Interviewer: The target is a STAS-like domain-containing protein from Gammaproteobacteria: MMQTIYVKDFSQYPGPRYIKDGKASGEEFRDTILIPAIRKDPSLILNLDGTEGYGSSFLEETFGGAIRKGIEAEVILNIVNNLVSEDDPDIIYEIKNYVEKEIGIQMSKGQ

The starting nanobody binder, numbered sequentially, is: QVQLVESGGGLVQAGGSLRLSCAASGSIGVILEMGWYRQAPGKQRELVATISFSDSTKYADSVKGRFTISRDNAKNTVYLQMNSLKPEDTAVYYCRHLGVRGNRGLDYWGQGTQVTVSS

Folding the sequences together gives this model.
Amino acid sequence: MMQTIYVKDFSQYPGPRYIKDGKASGEEFRDTILIPAIRKDPSLILNLDGTEGYGSSFLEETFGGAIRKGIEAEVILNIVNNLVSEDDPDIIYEIKNYVEKEIGIQMSKGQ
Amino acid sequence: QVQLVESGGGLVQAGGSLRLSCAASGSIGVILEMGWYRQAPGKQRELVATISFSDSTKYADSVKGRFTISRDNAKNTVYLQMNSLKPEDTAVYYCRHLGVRGNRGLDYWGQGTQVTVSS
């Protein structure tokens, strides 16, 4: 059974990159919500609707950061391919770009 | 076992149009990039167009404004719309998919489809 995780349940204002930068950081969401949820169900659906927008640093640390933390590239790519963002579809392309760049970096390290 | 199957090639008059398709048979992982390359007799294979996971596109200078790459993720299919064809576009056109399985990059090529543009 696929699970749906709503970022709005974590924060209405997901913005900063690191925990040290403020509340509702990408680091915090990644480490306390996203990665644990992936370990339970790597085919989860992430729903981005219902927030008051997204910080670019939050998005990059969440998705690019998950790859840096060792989540398989294929798993993150599948999650990103199934993102729900009806409020702002353009952030899906932003997220895809961050993930694409990080995968390129990782593959250049260990072909 | 994965195979890429090109279709849509053929003979066309200069100034005409063709649409190439390339579909994957089998599991190719998650696609990071799809593209088209071509090779004319006696020449090196060259990039024509690519489209990335983030929908970023790249084109050879010789085809910009005339060719358009697109994709259908549900079908794992990439397309090349070729307009205003010239005799110098005559070549075998090859489809390429770069996939990811786990953390491993997978590089697949099609067998090619002939495009011939007559004067």

All structures and binding outcomes here are computed, not measured.

Binder G102 in CDR3 hydrogen-bonds twice to target E74, once backbone to backbone. True or false: G102S weakens predicted binding.

Designer: True, greatly, and no reliable complex emerges. The loop may need a backbone shape that glycine adopts easily. The starting design remains the parent sequence, which changes only when a variant beats it.

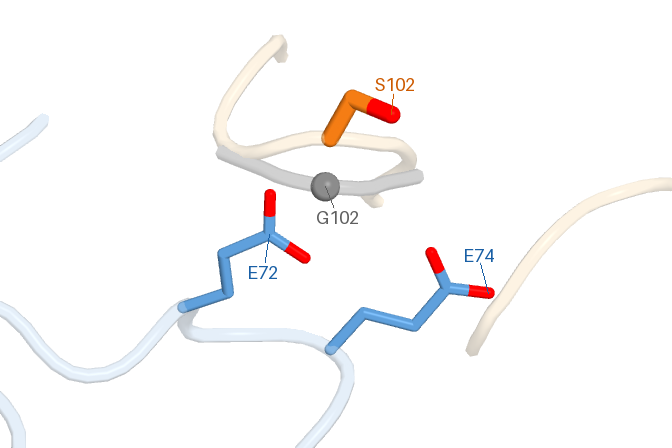
G102S beside target E72 and E74, with the old residue gray, the new orange and the target's blue. Throughout, dashed lines are the polar contacts of just the one model drawn; the discussion ignores those that don't recur across predictions.

Interviewer: In CDR3, V100 rests against target E74, L77 and M107, while N103 hydrogen-bonds to target A73's backbone. Is binding better after V100T with N103R, or not?

Designer: It's predicted to be far worse, with no dependable docking. Added polarity at a greasy contact or arginine's bulk could be responsible.

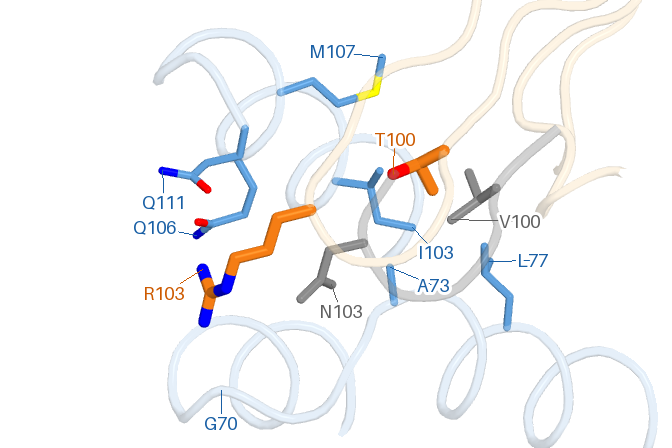
V100T and N103R near target A73, L77 and M107.

Interviewer: F53 in CDR2 touches target L77, V80, N81 and K96. How does F53I alter the interaction?

Designer: Predicted binding is about unchanged, so the parent sequence stays. Isoleucine reaches only target K96 and E100, but new contacts from binder V30 and L32, to target E74 and E100 respectively, may compensate.

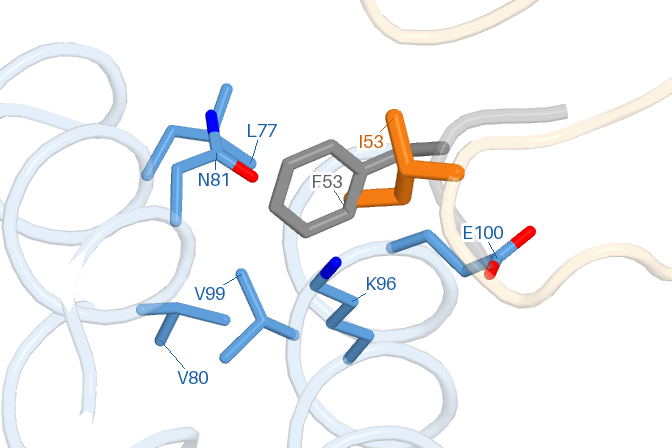
F53I among target L77, K96 and E100.

Interviewer: S52 in CDR2 hydrogen-bonds to target E100. Would you keep S52N or drop it?

Designer: Drop it; modelled binding suffers. Asparagine keeps that bond and adds packing, but binder S54 loses its own bond to E100, a cost the packing apparently doesn't repay.

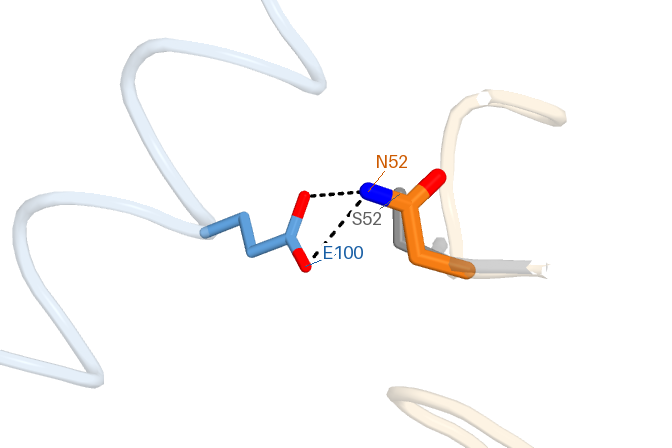
S52N beside target E100.

Interviewer: Binder F53 and V100 both touch target L77. True or false: F53L with V100I weakens binding.

Designer: True, in the prediction. Leucine contacts target K96 and E100 but leaves L77, V80 and N81, while isoleucine only grazes its surroundings. Both sites probably fit more loosely.

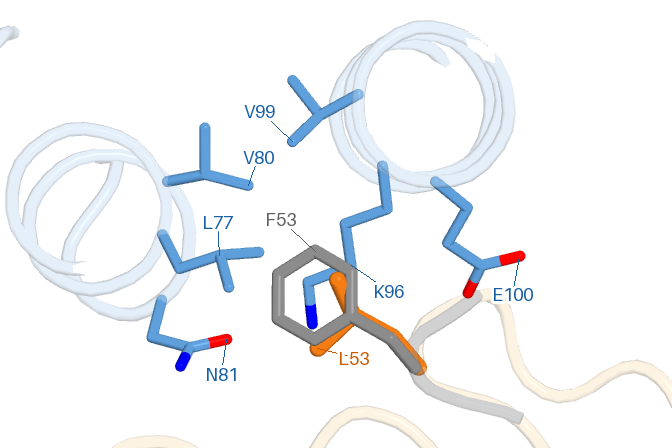
F53L among target L77, N81, K96 and E100.

Interviewer: Is binding better after F53W, at that same patch between target L77 and K96?

Designer: Better, yes, as modelled, and this becomes the parent sequence. Tryptophan keeps phenylalanine's contacts, adds target V99 and E100, and hydrogen-bonds to N81, while its backbone bonds to E100. A broad ring with a hydrogen-bond donor seems to suit this partly greasy, partly polar helical surface.

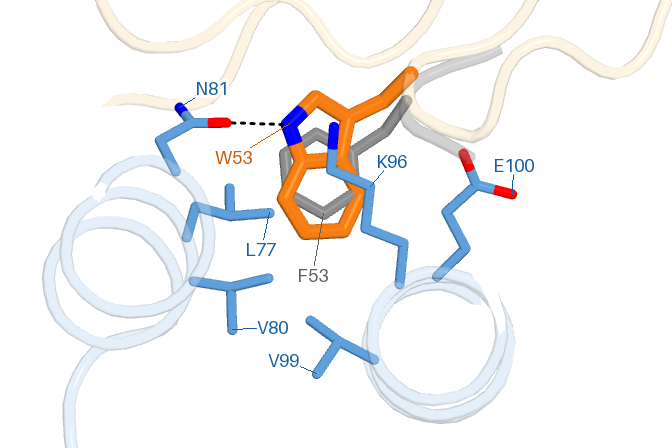
F53W among target L77, N81, V99 and E100.

Interviewer: In CDR3, G102 holds target E74, and R104 only brushes target M107. What does G102H with R104V do?

Designer: It sharply diminishes the predicted interaction. Histidine loses the backbone-to-backbone bond, the new valine makes no lasting contact, and binder V100 leaves target L77. The loop may be displaced.

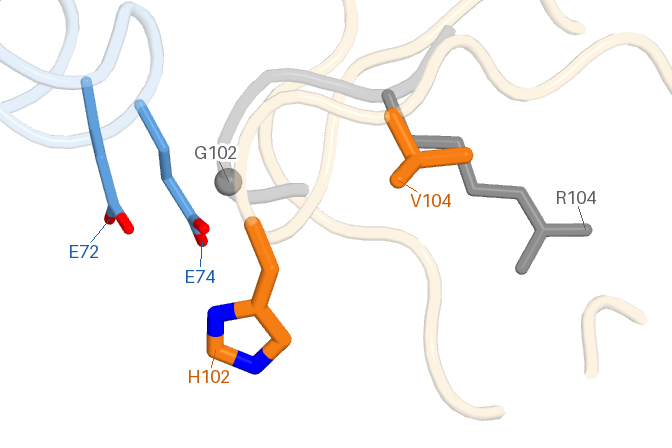
G102H and R104V with target E72 and E74.

Interviewer: Would you keep G102E alone, facing target E74?

Designer: Drop it; predicted binding falls steeply. The backbone-to-backbone bond disappears again, as does binder V100's contact with E74. Charge repulsion may compound the loss of glycine.

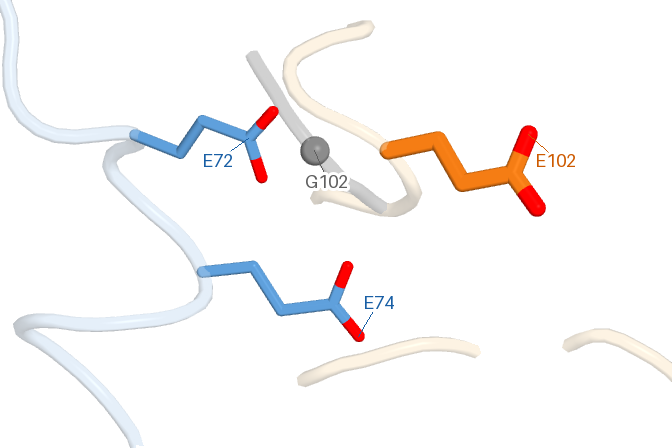
G102E beside target E72 and E74.

Interviewer: In CDR2, W53 bonds to target N81, and D55 skims target Y93. True or false: W53Y with D55G binds less well than the parent sequence.

Designer: True, as computed. Tyrosine bonds to target N81 and L77's backbone, but glycine makes no stable contact, and binder S52 and S54 lose their bonds to target E100. The glycine might loosen the loop, though neither swap is isolated.

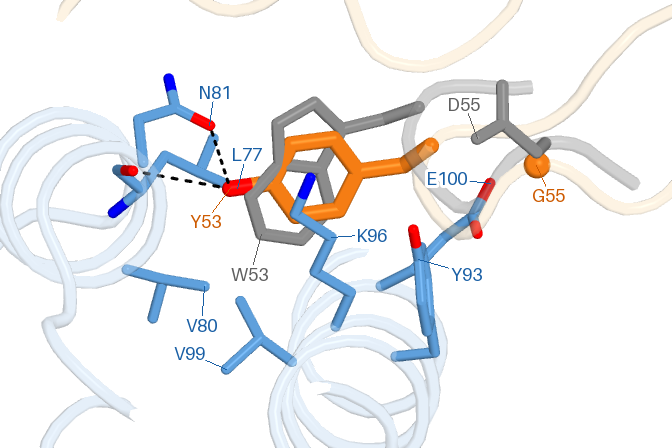
W53Y and D55G near target L77, N81 and Y93.

Interviewer: Binder V100 lies against target E74, L77 and M107. Does V100N improve binding, or not?

Designer: No, the prediction is much worse and gives no trustworthy arrangement. A polar amide probably suits this largely hydrophobic patch poorly.

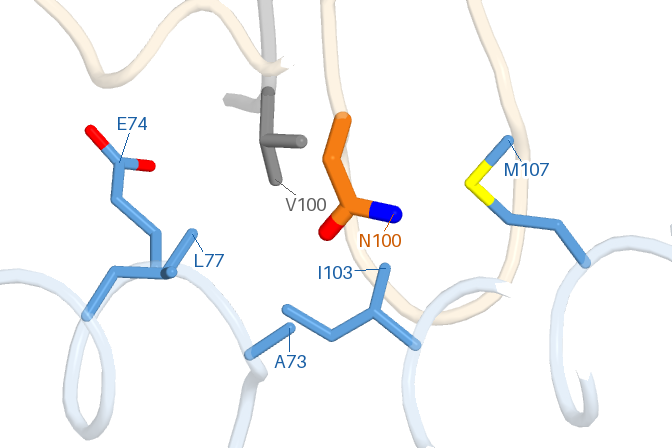
V100N among target E74, L77 and M107.

Interviewer: Binder G102 bonds to target E74, while N103 touches target E72 and bonds to A73. How does G102W with N103L change things?

Designer: The modelled interaction is diminished. Tryptophan meets target E72 and leucine meets Q106, but the bonds to the backbones of A73 and E74 vanish. New packing apparently cannot replace them.

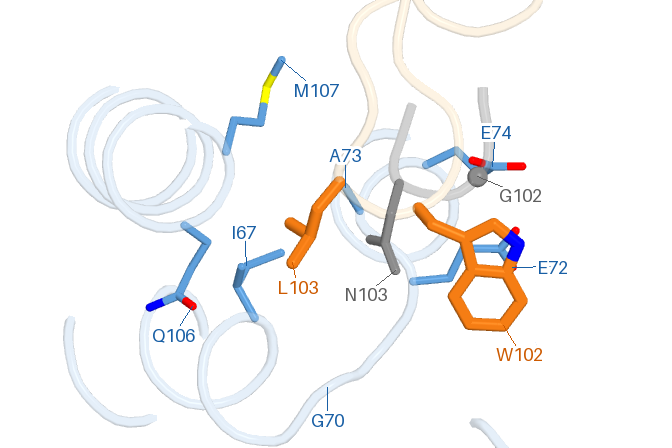
G102W and N103L near target E72, A73, E74 and Q106.

Interviewer: Binder S52 bonds to target E100, and V100 sits against target L77. Keep or drop S52I with V100F?

Designer: Drop it; expected binding suffers badly, with no credible complex to inspect. Isoleucine lacks serine's hydroxyl, and phenylalanine may be too large for valine's place.

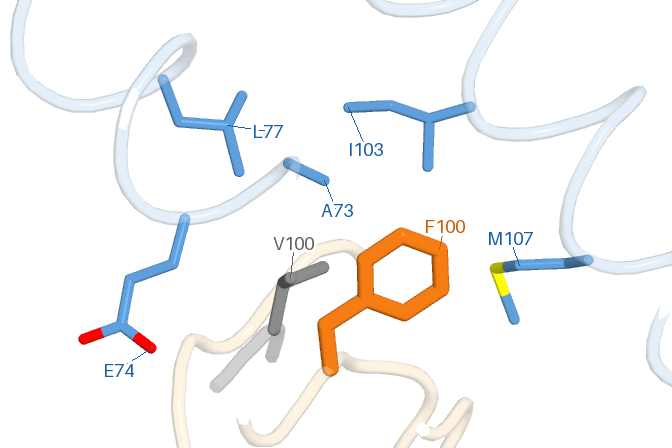
V100F among target E74, L77 and M107.

Interviewer: Binder W53 and N103 bond to target N81 and A73 respectively. True or false: W53Y with N103I weakens binding.

Designer: True, by a wide predicted margin. Tyrosine retains most of tryptophan's contacts, whereas isoleucine finds no consistent partner, suggesting that losing asparagine is the larger cost.

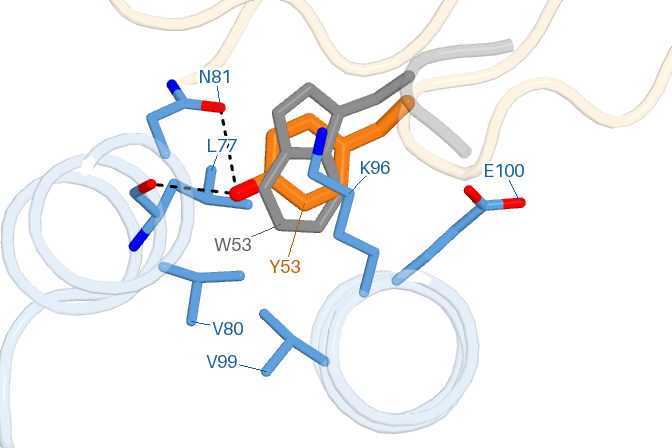
W53Y among target L77, V80, N81 and K96.

Interviewer: V30 in CDR1 touches target L77. Is binding better with V30T plus N103F, which replaces target A73's bonding partner?

Designer: No, it's computed to be far worse. Threonine touches target E74 and L77, and phenylalanine reaches I67, I71 and Q106. The A73 bond is missing again, which may outweigh those gains.

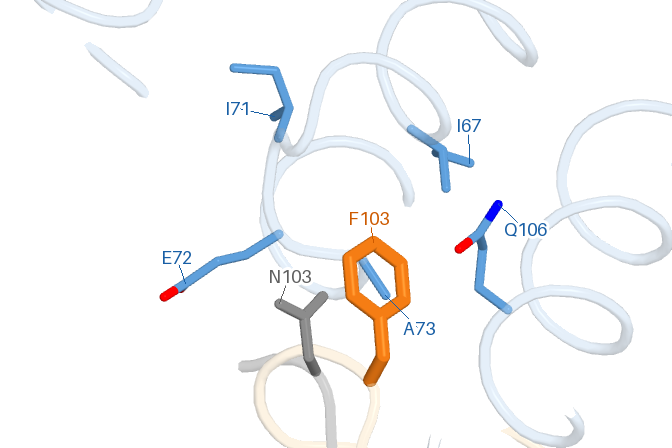
N103F near target I67, I71, A73 and Q106.

Interviewer: Binder V30 and S52 meet target L77 and E100 respectively. What is the effect of V30H with S52N?

Designer: The predicted interaction is greatly diminished. Histidine adds a bond to target N78 and asparagine holds E100, but binder W53 and S54 lose their E100 bonds. As with S52N alone, CDR2 may be disturbed.

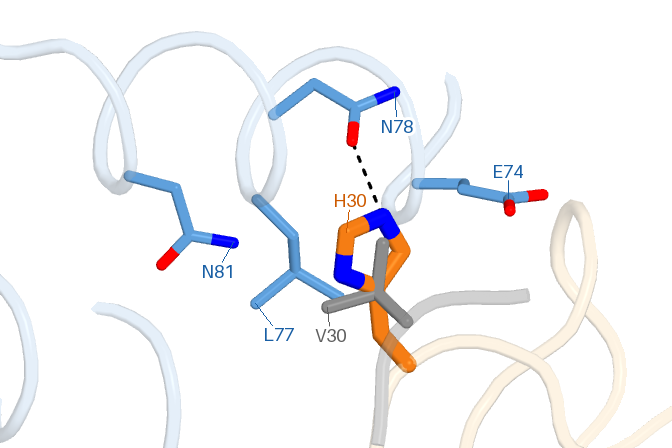
V30H beside target E74, L77 and N78.

Interviewer: G29 in CDR1 grazes target E74, which binder V100 also contacts. Would you keep G29A with V100R?

Designer: Drop it; modelled binding is far poorer, with no convincing placement. A long, charged arginine at valine's greasy site is the likelier cause, though alanine may contribute.

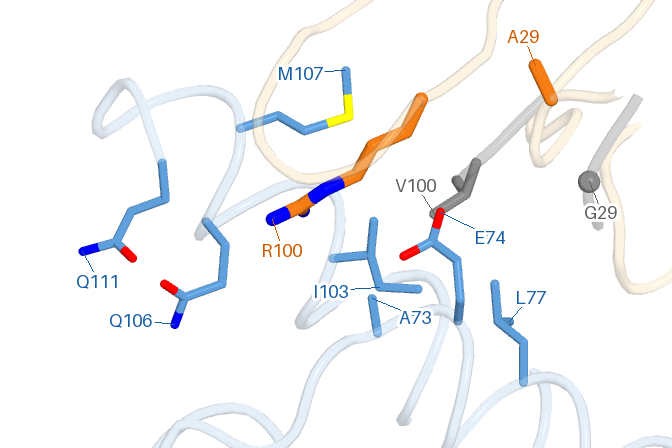
G29A and V100R near target E74, L77 and M107.

Interviewer: Binder S52 bonds to target E100, and W53 fills the patch around target N81. True or false: S52Y with W53Y binds less well than the parent sequence.

Designer: False; it's predicted to bind better, and both swaps carry forward. Binder Y53 bonds to target N81 and L77's backbone. Binder Y52, L32 and E33 now press against target E100, perhaps offsetting the lost serine bonds and E33's like charge. Neither swap earns the credit alone.

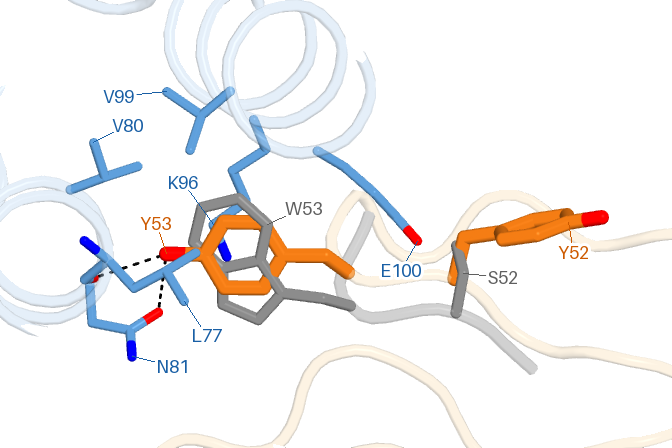
S52Y and W53Y among target L77, N81 and E100.

Interviewer: Binder Y52 leans on target E100, while L106 in CDR3 has no regular contact. Is binding better after Y52F with L106Y, or not?

Designer: It's far worse in the prediction. Phenylalanine hardly reaches target E100, binder L32 and E33 lose it, and binder V30 leaves target E74. The new tyrosine stays unengaged, so the contacts don't reveal which swap is responsible.

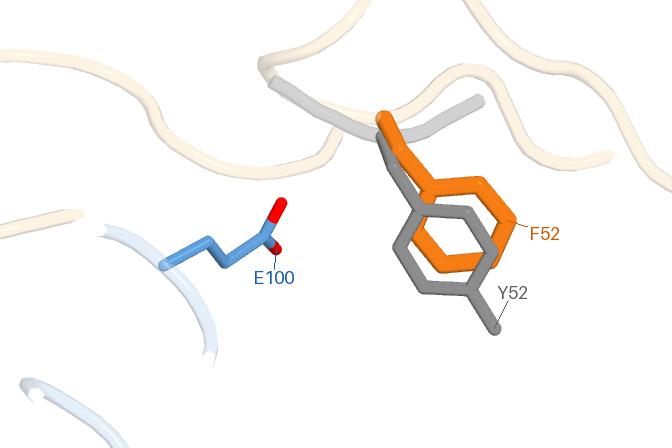
Y52F beside target E100.

Interviewer: G105 in CDR3 just brushes target M107. How does G105L, together with Y52F opposite target E100, alter the interaction?

Designer: The predicted interaction is enhanced, and both swaps stay. Phenylalanine rests on target E100, leucine takes over target M107 from binder V100, and binder L32 gains target I103. Extra hydrophobic packing plausibly helps. Since Y52F is tolerated here, L106Y looks the likelier problem in the previous variant.

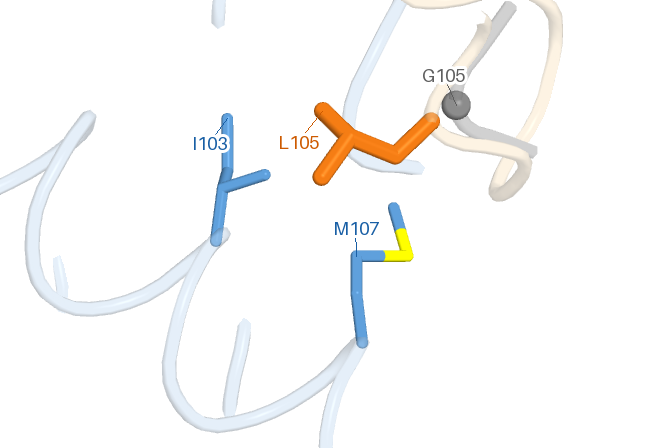
G105L beside target I103 and M107.

Interviewer: Which design is best overall?

Designer: That variant, predicted to bind far better than the start, with a confidently modelled interface. It carries S52F, F53Y and G105L: QVQLVESGGGLVQAGGSLRLSCAASGSIGVILEMGWYRQAPGKQRELVATIFYSDSTKYADSVKGRFTISRDNAKNTVYLQMNSLKPEDTAVYYCRHLGVRGNRLLDYWGQGTQVTVSS

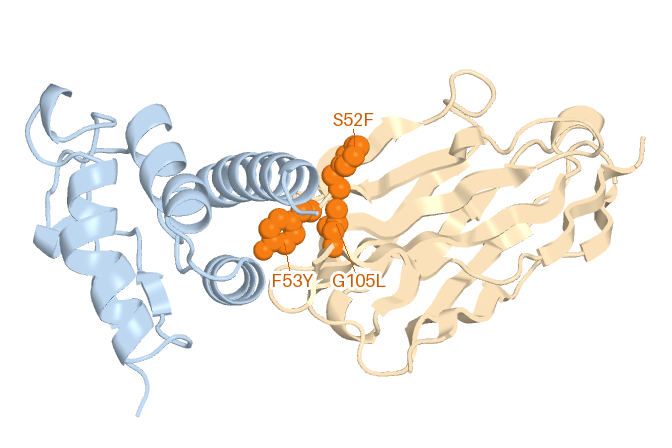
The final complex, with the target pale blue, the binder pale orange and side chains changed from the start as orange spheres.

Interviewer: What does this target want from a binder?

Designer: The predictions favor an aromatic hydrogen-bond donor at binder position 53, tryptophan or tyrosine, covering target L77, V80 and K96 while bonding to N81. Alongside tyrosine, they favor another ring at 52 against target E100.

In CDR3, they favor compact, hydrophobic valine at 100 against target L77, glycine at 102 for backbone pairing with target E74, and asparagine at 103 for the bond to target A73. Leucine at 105, seen only together with F52, covers target M107.

They argue against asparagine at 52, polar or bulky residues at 100, replacing glycine at 102, and trading CDR3's hydrogen bonds to the target backbone for larger greasy side chains.